User: The target is the HTH-type transcriptional regulator SarZ.

Target sequence: MKNNKNLLLKNQLCFALYAATNSITRVYRPKLDKVGITYPQYLVLLVLWEFDGLTIKELATRLRLNSAMITPLVKRLEKIELIFRKRNSEDERKVNVFLTTKGKKLENSVSELQKQVASRTDLSDSNFYKLRDTLHNLVDTLSMDQSSSVVD

Starting binder: QKLTLEEAKELLAEELEEVLEEYLSSKEKEDFIDMVLFQFEEEAKKSGDSESPREILEKVMQAFQEQAALFPVEAIDAAEEVFEKLEARQ

Backbone model:
Amino acid sequence: MKNNKNLLLKNQLCFALYAATNSITRVYRPKLDKVGITYPQYLVLLVLWEFDGLTIKELATRLRLNSAMITPLVKRLEKIELIFRKRNSEDERKVNVFLTTKGKKLENSVSELQKQVASRTDLSDSNFYKLRDTLHNLVDTLSMDQSSSVVD
Amino acid sequence: QKLTLEEAKELLAEELEEVLEEYLSSKEKEDFIDMVLFQFEEEAKKSGDSESPREILEKVMQAFQEQAALFPVEAIDAAEEVFEKLEARQ
């Protein structure tokens, strides 16, 4: 009988990440629904609360999503009056995304919501930020472009 | 039954509306469907008239699976069944 411990489900990093992501987002969804936004919309707003006036491409890059996923989210956010779009005066192919007054005001309510979700993890501040940074480093490592291995 | 690109897009939207009701709020369903349909239009534009509705549907499904963390896994699974159903009709 063969027992490959590296193939045990409990030893799978990929499954642990899958389960953790599902668990955390399930906590977010009903709370975000009460403030009238979805989880993908929340991600777009997080970026804009930090850096207002970004282009669609800059939003996509920061969120590690393709622009095709960002554009409909931005259109929906504009429809609910949290943002507005303005064509770039120097390059009409670019669209800049700005928060409305309503969008700016929402930040405080969502900040309290995020604190509630973070407290549900029951992680110390040290462990919380260590886990976060570890996951960011993992993503950076796995996204690394191997083209840099070619000298010229 | 072979569908035009517009017929495939309309049927995709109708089927997703029905199956996602169980897994997503109204707002989440709107986002999901908007994202899928926009991706469909972008893939159709890139292909011009060189790709069939089946080929476009496959590309849309792949692009959406790469972004799956945005939505509950149950919704992604249900949507994949819709894509497979429509692809099989081609």
């Amino acid at each position: 009988m063969k027992n490959n411990k590296n193939l045990l489900l409990k030893n799978q990093l990929c499954f642990a990440l899958y389960a953790a992501t599902n668990s955390i987002t399930r906590v977010y969804r009903p709370k975000l629904d009460k403030v009238g936004i979805t989880y993908p919309q929340y991600l777009v707003l997080l970026v804009l609360w930090e850096f207002d006036g970004l282009t669609i491409k800059e939003l996509a890059t920061r969120l590690r999503l393709n622009s095709a996923m960002i554009t409909p989210l931005v259109k929906r956010l504009e429809k609910i009056e949290l943002i507005f779009r303005k064509r770039n005066s120097e390059d009409e192919r670019k669209v800049n995304v700005f928060l409305t007054t309503k969008g700016k005001k929402l930040e405080n309510s969502v900040s309290e919501l995020q604190k509630q979700v973070a407290s549900r993890t029951d992680l110390s501040d040290s462990n919380f930020y260590k886990l976060r940074d570890t996951l960011h480093n993992l993503v950076d490592t796995l996204s690394m472009d191997q083209s840099s291995s070619v000298v010229d | 039954q072979k569908l035009t690109l517009e017929e495939a897009k309309e049927l995709l939207a109708e089927e997703l509306e029905e199956v996602l009701e169980e897994y997503l709020s109204s707002k989440e369903k709107e986002d999901f469907i908007d994202m899928v349909l926009f991706q469909f239009e972008e893939e159709a534009k890139k292909s011009g008239d060189s790709e069939s509705p089946r080929e476009i549907l496959e590309k849309v499904m792949q692009a959406f699976q790469e972004q799956a963390a945005l939505f509950p896994v149950e919704a992604i699974d249900a949507a994949e069944e819709v894509f497979e159903k429509l692809e099989a009709r081609q």

All structures and binding effects here are computed, and only experiments could confirm them.

How would binding shift if the binder took on p.Glu21Arg and p.Leu70Pro? Glu21 has no steady target contact, while Leu70 rests against target Pro40 and Leu65.

Reply: It would likely weaken. Pro70 keeps both neighbors and Arg21 stays clear. Hydrogen bonds appear from binder Gln39 and Glu74 to target Asn66 and Tyr18, respectively, but binder Lys27 leaves target Gly36. Proline may strain helix 3.

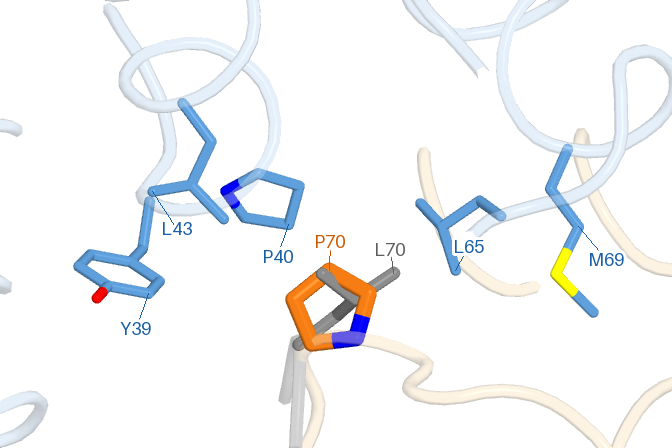
The p.Leu70Pro site with target Tyr39, Pro40, Leu43, Leu65 and Met69, showing the old side chain in gray, the new in orange and the target in blue. Dashes in these pictures mark polar contacts in a single prediction; the text counts only contacts that most of the models share.

User: Can you tell me whether p.Asp31Asn with p.Leu70Met improves or worsens binding? Asp31 hydrogen-bonds to target Thr38 and Gln41 and touches Leu73.

Reply: It is predicted to worsen it greatly. Met70 keeps leucine's contacts, but Asn31 loses target Gln41. That site may need a carboxylate's ability to accept hydrogen bonds at both oxygens, though either mutation could contribute.

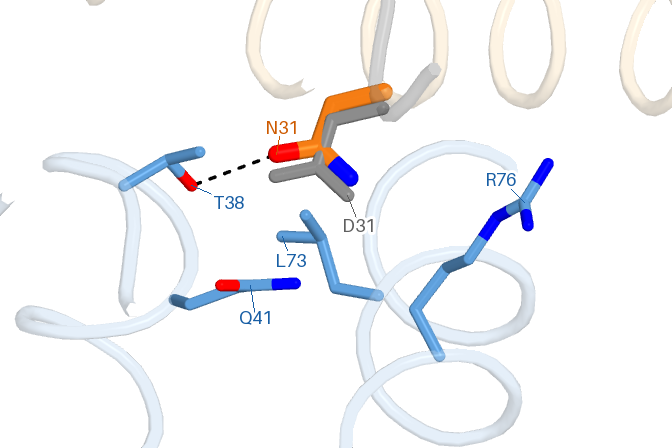
The p.Asp31Asn site with target Thr38, Gln41, Leu73 and Arg76.

User: Tell me whether p.Met35Ile with p.Phe38Tyr leaves binding better or worse. In helix 2, Met35 meets target Met69, Pro72 and Leu73, and Phe38 meets target Ala68, Thr71 and Pro72.

Reply: Better, by prediction, so this becomes the working design. Both residues keep their partners, while binder Phe64 loses target Met69. The contacts don't explain the gain, but the less flexible isoleucine and the retained aromatic ring may suit this largely nonpolar patch.

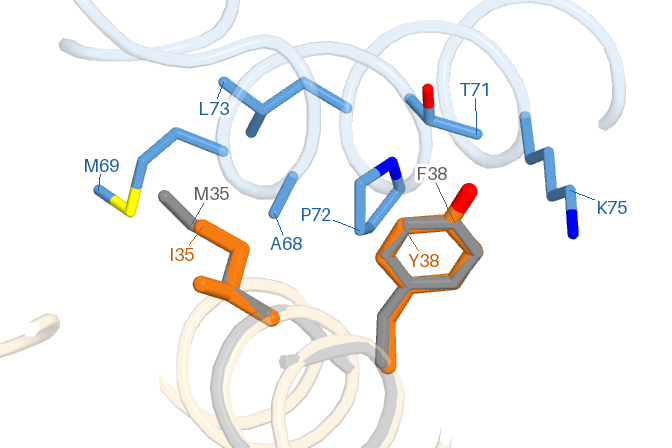
The p.Phe38Tyr and p.Met35Ile sites with target Ala68, Met69, Thr71, Pro72, Leu73 and Lys75.

User: Predict the direction in which p.Asp34Ile and p.Tyr38Val shift affinity. Asp34 forms a salt bridge with target Arg76, and Tyr38 covers the patch just described.

Reply: Downward; affinity likely drops sharply, and no reliable bound arrangement emerges. Isoleucine cannot pair with arginine's charge and valine lacks the ring's reach, so either loss might be responsible.

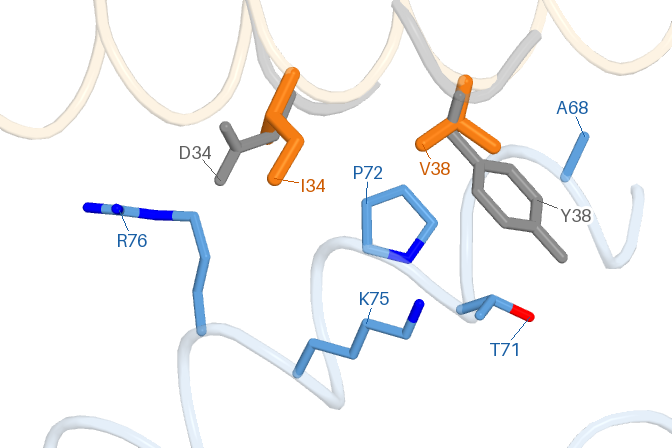
The p.Tyr38Val and p.Asp34Ile sites with target Ala68, Thr71, Pro72, Lys75 and Arg76.

User: How would binding shift with p.Glu30Gln and p.Val73Ala? Glu30 also pairs with target Arg76, while Val73 in helix 4 grazes target Tyr18 and Asn22.

Reply: It would probably not shift, so the working design stays. Gln30 still touches Arg76 without the salt bridge, and Ala73 sits against Tyr18. Binder Asp34 may be enough to balance that arginine.

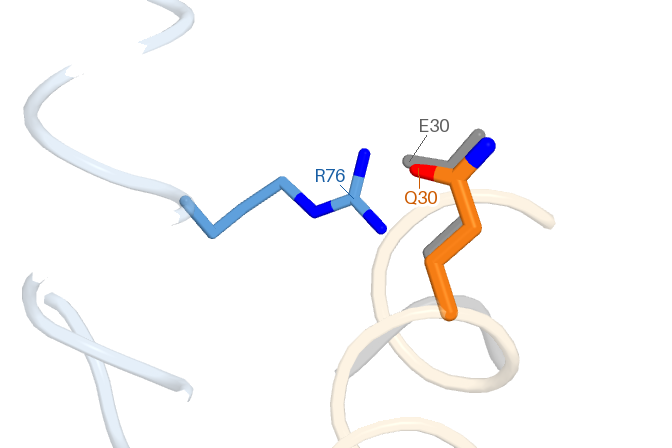
The p.Glu30Gln site with target Arg76.

User: Do p.Glu15Arg and p.Ser25Arg improve or worsen binding? Glu15 in helix 1 lacks steady contact, and Ser25, in a loop, brushes target Arg29 and Asp33.

Reply: They are expected to worsen it. Arg15 stays clear and Arg25 leans on Asp33, but a backbone hydrogen bond from binder Tyr23 to target Arg29 disappears. A bulky cation may unsettle this loop.

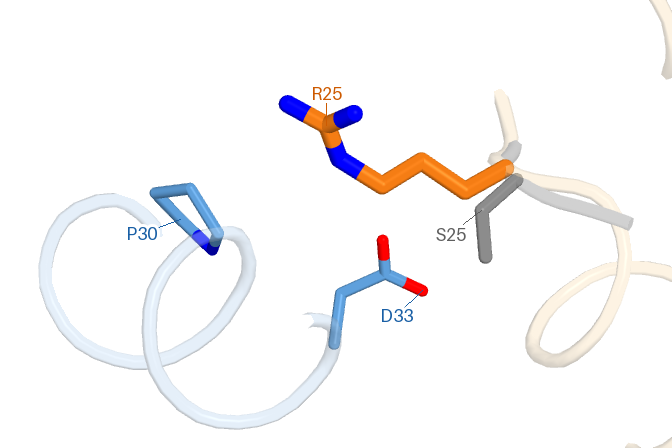
The p.Ser25Arg site with target Pro30 and Asp33.

User: Does combining p.Glu15Arg, away from the interface, with p.Glu30Gln, at the salt bridge to target Arg76, leave binding better or worse?

Reply: Neither; predicted binding looks about equal, and neither mutation is kept. Arg15 again finds no partner, and Gln30 stays against Arg76. This hints that Arg25 was the previous design's problem.

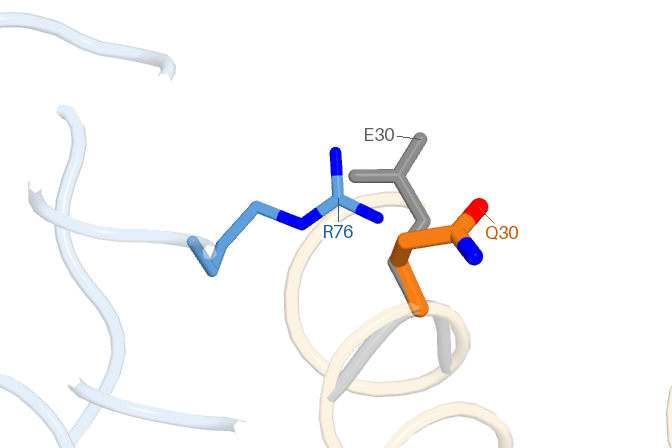
The p.Glu30Gln site beside target Arg76.

User: Which way do p.Glu28Lys and p.Glu74Met shift affinity? Glu28 pairs with target Arg29 and touches Thr38, while Glu74 pairs with target Arg26.

Reply: Steeply downward, by prediction, with no dependable placement for the binder. Both mutations remove an acid facing a target arginine, and Lys28 may add outright repulsion.

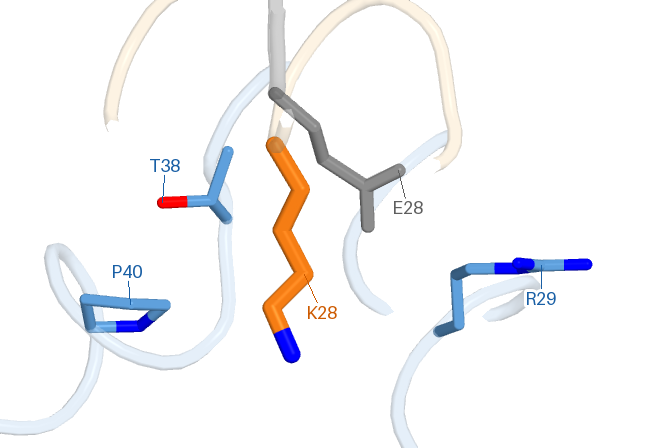
The p.Glu28Lys site with target Arg29, Thr38 and Pro40.

User: How would binding shift with p.Leu24Arg and p.Tyr38Phe? Loop residue Leu24 skims target Arg29, and Tyr38 lies over target Ala68, Thr71 and Pro72.

Reply: It would likely weaken greatly, and the modelled complex becomes uncertain. Phe38 fitted in the starting binder, so suspicion leans toward placing Arg24 near another positive charge, though the mutations aren't separated.

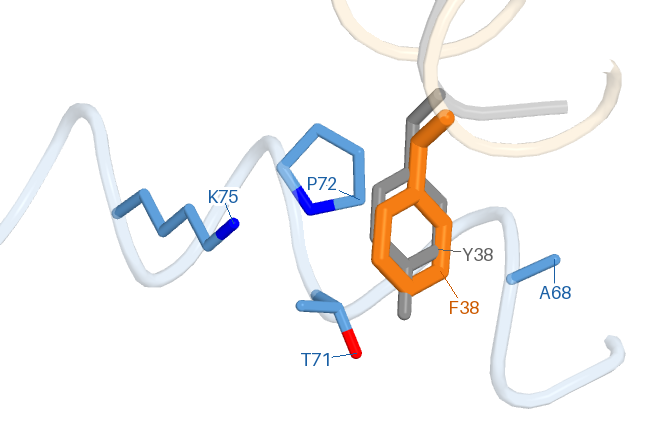
The p.Tyr38Phe site with target Ala68, Thr71, Pro72 and Lys75.

User: Can you tell me whether p.Leu70Trp with p.Pro72Ser improves or worsens binding? Leu70 now meets target Pro40, Leu65 and Met69, and the binder's loop residue Pro72 rests on target Arg29.

Reply: It worsens predicted binding considerably. Trp70 trades Met69 for target Tyr39, Leu43 and Leu73, while Ser72 only grazes target Asn22 and Arg29. Despite its wider reach, tryptophan may crowd the hydrophobic site, and serine may loosen the loop.

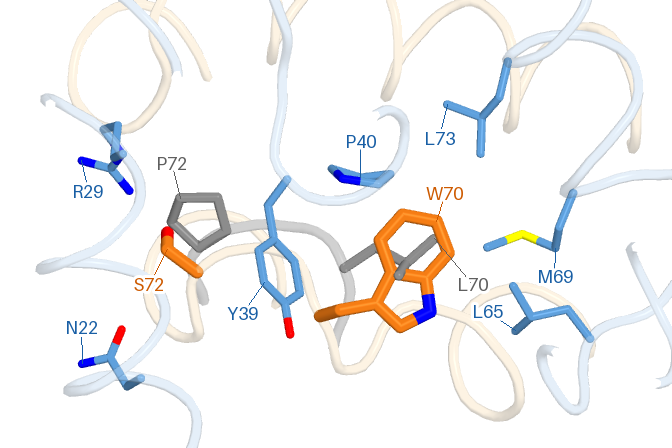
The p.Leu70Trp and p.Pro72Ser sites with target Asn22, Arg29, Tyr39, Pro40, Leu65, Met69 and Leu73.

User: Tell me whether p.Gln39Met with p.Val73Ala leaves binding better or worse. Gln39 in helix 2 only brushes target Asn66 and Ala68, as Val73 does target Tyr18 and Asn22.

Reply: Better, as modelled, and both mutations enter the working design. Met39 settles against target Ala68 and Met69, while Ala73 just grazes Tyr18. Ala73 appeared earlier in a neutral pair, so methionine extending the hydrophobic patch is the likelier explanation, though it is never tried alone.

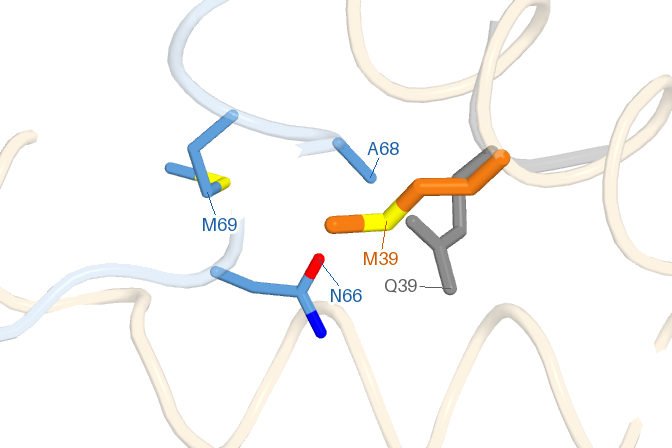
The p.Gln39Met site with target Asn66, Ala68 and Met69.

User: Predict how p.Val19Thr in helix 1 and p.Asp49Gly in a loop shift affinity. Neither original residue has a lasting target contact.

Reply: In neither direction; affinity is likely unchanged, so the working design stands. The replacements also stay off the target, which probably explains the tolerance.

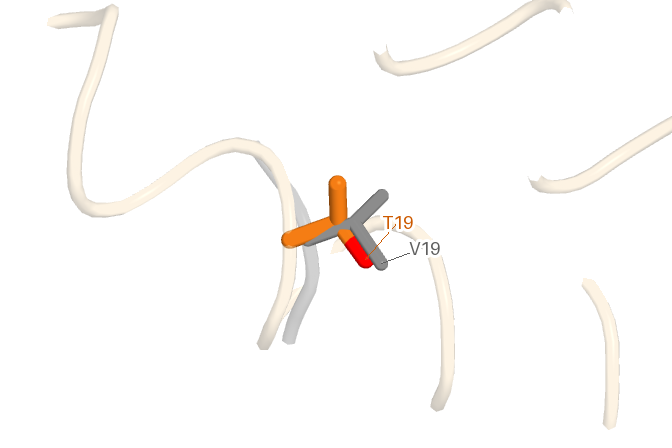
The p.Val19Thr site, with no target residue near enough to draw.

User: How would binding shift with p.Ser25Arg and p.Leu70Ile? Ser25 skims target Asp33, and Leu70 contacts target Pro40, Leu65 and Met69.

Reply: It would likely weaken. Ile70 loses Leu65, and Arg25 meets target Pro30. Binder Lys27 now hydrogen-bonds to the backbone of target Gly36, but binder Tyr23 again loses its bond to target Arg29. Loop disturbance and isoleucine's different branching could both matter.

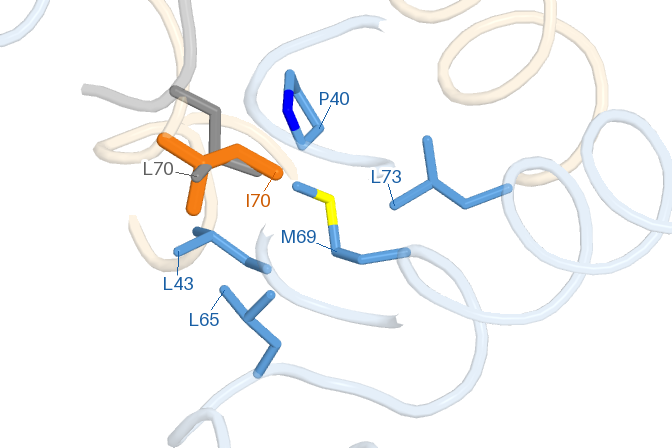
The p.Leu70Ile site with target Pro40, Leu43, Leu65, Met69 and Leu73.

User: Do p.Lys59Leu in helix 3 and p.Arg89Glu in helix 4 improve or worsen binding? Neither Lys59 nor Arg89 steadily touches the target.

Reply: Neither; the pair looks neutral in the predictions and is not kept. Both positions remain outside the interface, where charge seems to matter little.

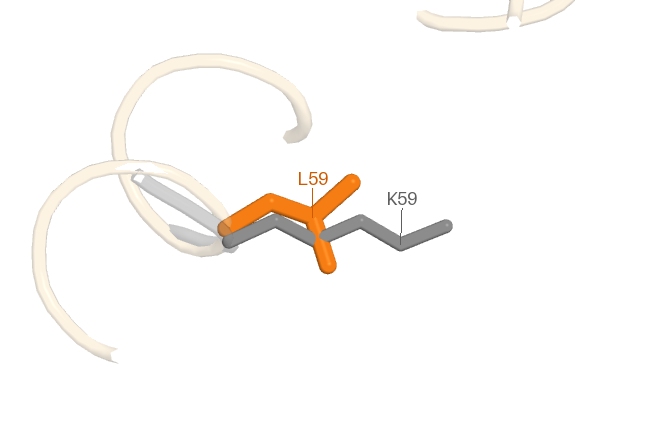
The p.Lys59Leu site, with no target residue near enough to draw.

User: Is binding better or worse with p.Lys27Arg and p.Pro72Asn? Lys27 in helix 2 touches target Gly36, and binder Pro72 sits on target Arg29.

Reply: Worse, by prediction. Arg27 gains a salt bridge and a backbone hydrogen bond with target Asp33 and spreads along Gly36, Ile37 and Thr38. However, Asn72 hardly reaches Arg29, and binder Tyr23 loses its bond there. Weaker support around Arg29 may outweigh the additions.

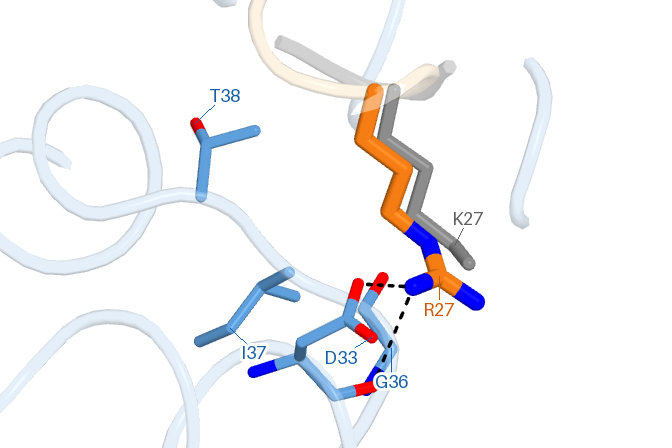
The p.Lys27Arg site with target Asp33, Gly36, Ile37 and Thr38.

User: Predict the direction in which p.Glu28Asn and p.Ile35Thr shift affinity. Glu28 contacts target Arg29 and Thr38, and Ile35 nestles among target Met69, Pro72 and Leu73.

Reply: Downward; affinity likely falls a long way. Asn28 loses the Arg29 salt bridge, and Thr35 loses Leu73. Binder Asp31 pairs with target Arg76 but sits less snugly against Gln41, and binder Tyr23 releases Arg29. Both lost charge and reduced hydrophobic contact are plausible causes.

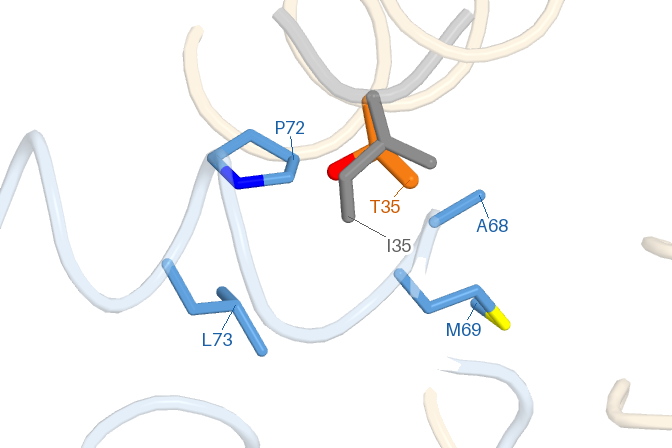
The p.Ile35Thr site with target Ala68, Met69, Pro72 and Leu73.

User: How would binding shift with p.Leu24Met and p.Pro72Phe? Binder Leu24 lightly touches target Arg29, and binder Pro72 lies against it.

Reply: It would likely weaken severely, leaving no trustworthy bound structure. Every design replacing this proline fares worse, so its compact, rigid ring may shape the loop, although another mutation always accompanies the change.

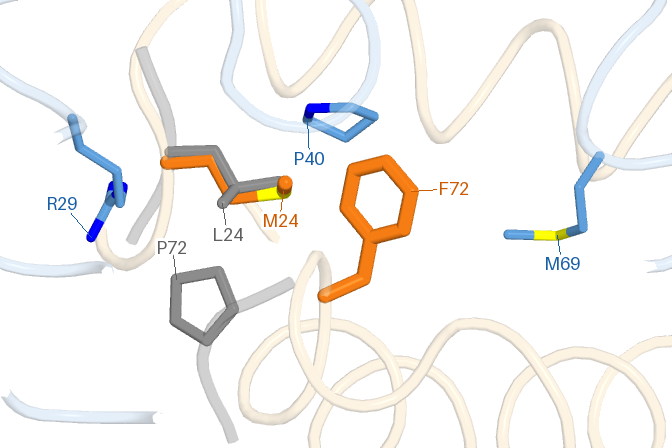
The p.Pro72Phe and p.Leu24Met variant laid onto the earlier design's pose, with target Arg29, Pro40 and Met69.

User: Can you tell me whether p.Lys27His with p.Gln67Val improves or worsens binding? Lys27 touches target Gly36. Gln67 in helix 3 meets target Leu65, Asn66 and Met69, hydrogen-bonding to the Asn66 backbone.

Reply: It is expected to worsen it markedly. His27 keeps Gly36, and binder Ser25 gains a hydrogen bond to target Asp33, but Val67 loses Asn66. Valine's side chain cannot hydrogen-bond, which may explain the drop, though histidine could contribute.

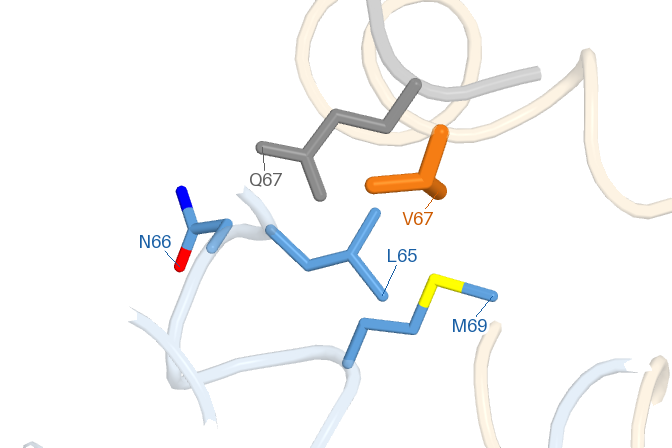
The p.Gln67Val site with target Leu65, Asn66 and Met69.

User: Which design is best overall, and what does this target want?

Reply: The best carries p.Met35Ile, p.Phe38Tyr, p.Gln39Met and p.Val73Ala. It is predicted to bind far better than the starting binder, with a confidently modelled interface.

Final binder: QKLTLEEAKELLAEELEEVLEEYLSSKEKEDFIDIVLYMFEEEAKKSGDSESPREILEKVMQAFQEQAALFPAEAIDAAEEVFEKLEARQ

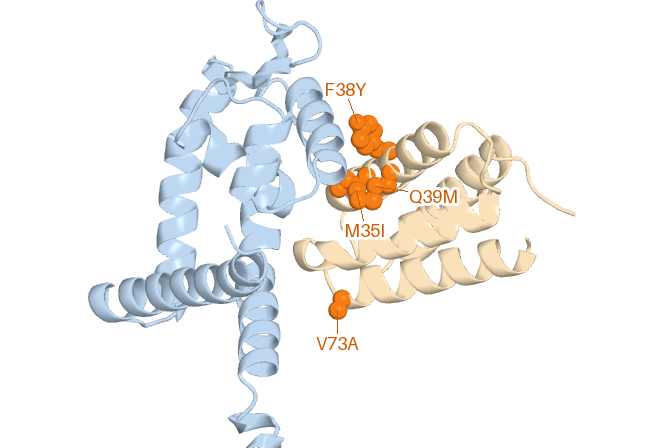
The whole final complex, with the target pale blue, the binder pale orange and side chains that differ from the start as orange spheres.

The predictions favor a hydrophobic face on binder helix 2, with Ile35, an aromatic Tyr38 and Met39 covering the target's surface from Ala68 to Leu73. Beside it, they favor acids: Glu28 for target Arg29, Asp31 for target Thr38 and Gln41, and Asp34 for target Arg76. The charge on binder Glu30 appears dispensable.

Further along the binder, they favor Gln67 for hydrogen bonding to the target's Asn66 backbone, a medium-sized hydrophobic Leu70 against target Pro40, Leu65 and Met69, and a rigid Pro72 against target Arg29. The binder positions changed away from the interface are mostly tolerant.

Since mutations come in pairs, these individual preferences remain inferences. The predictions argue against positive charges near target Arg29, smaller side chains at binder positions 35 and 38, replacing Leu70 or Pro72, and gaining peripheral contacts at the expense of these central ones.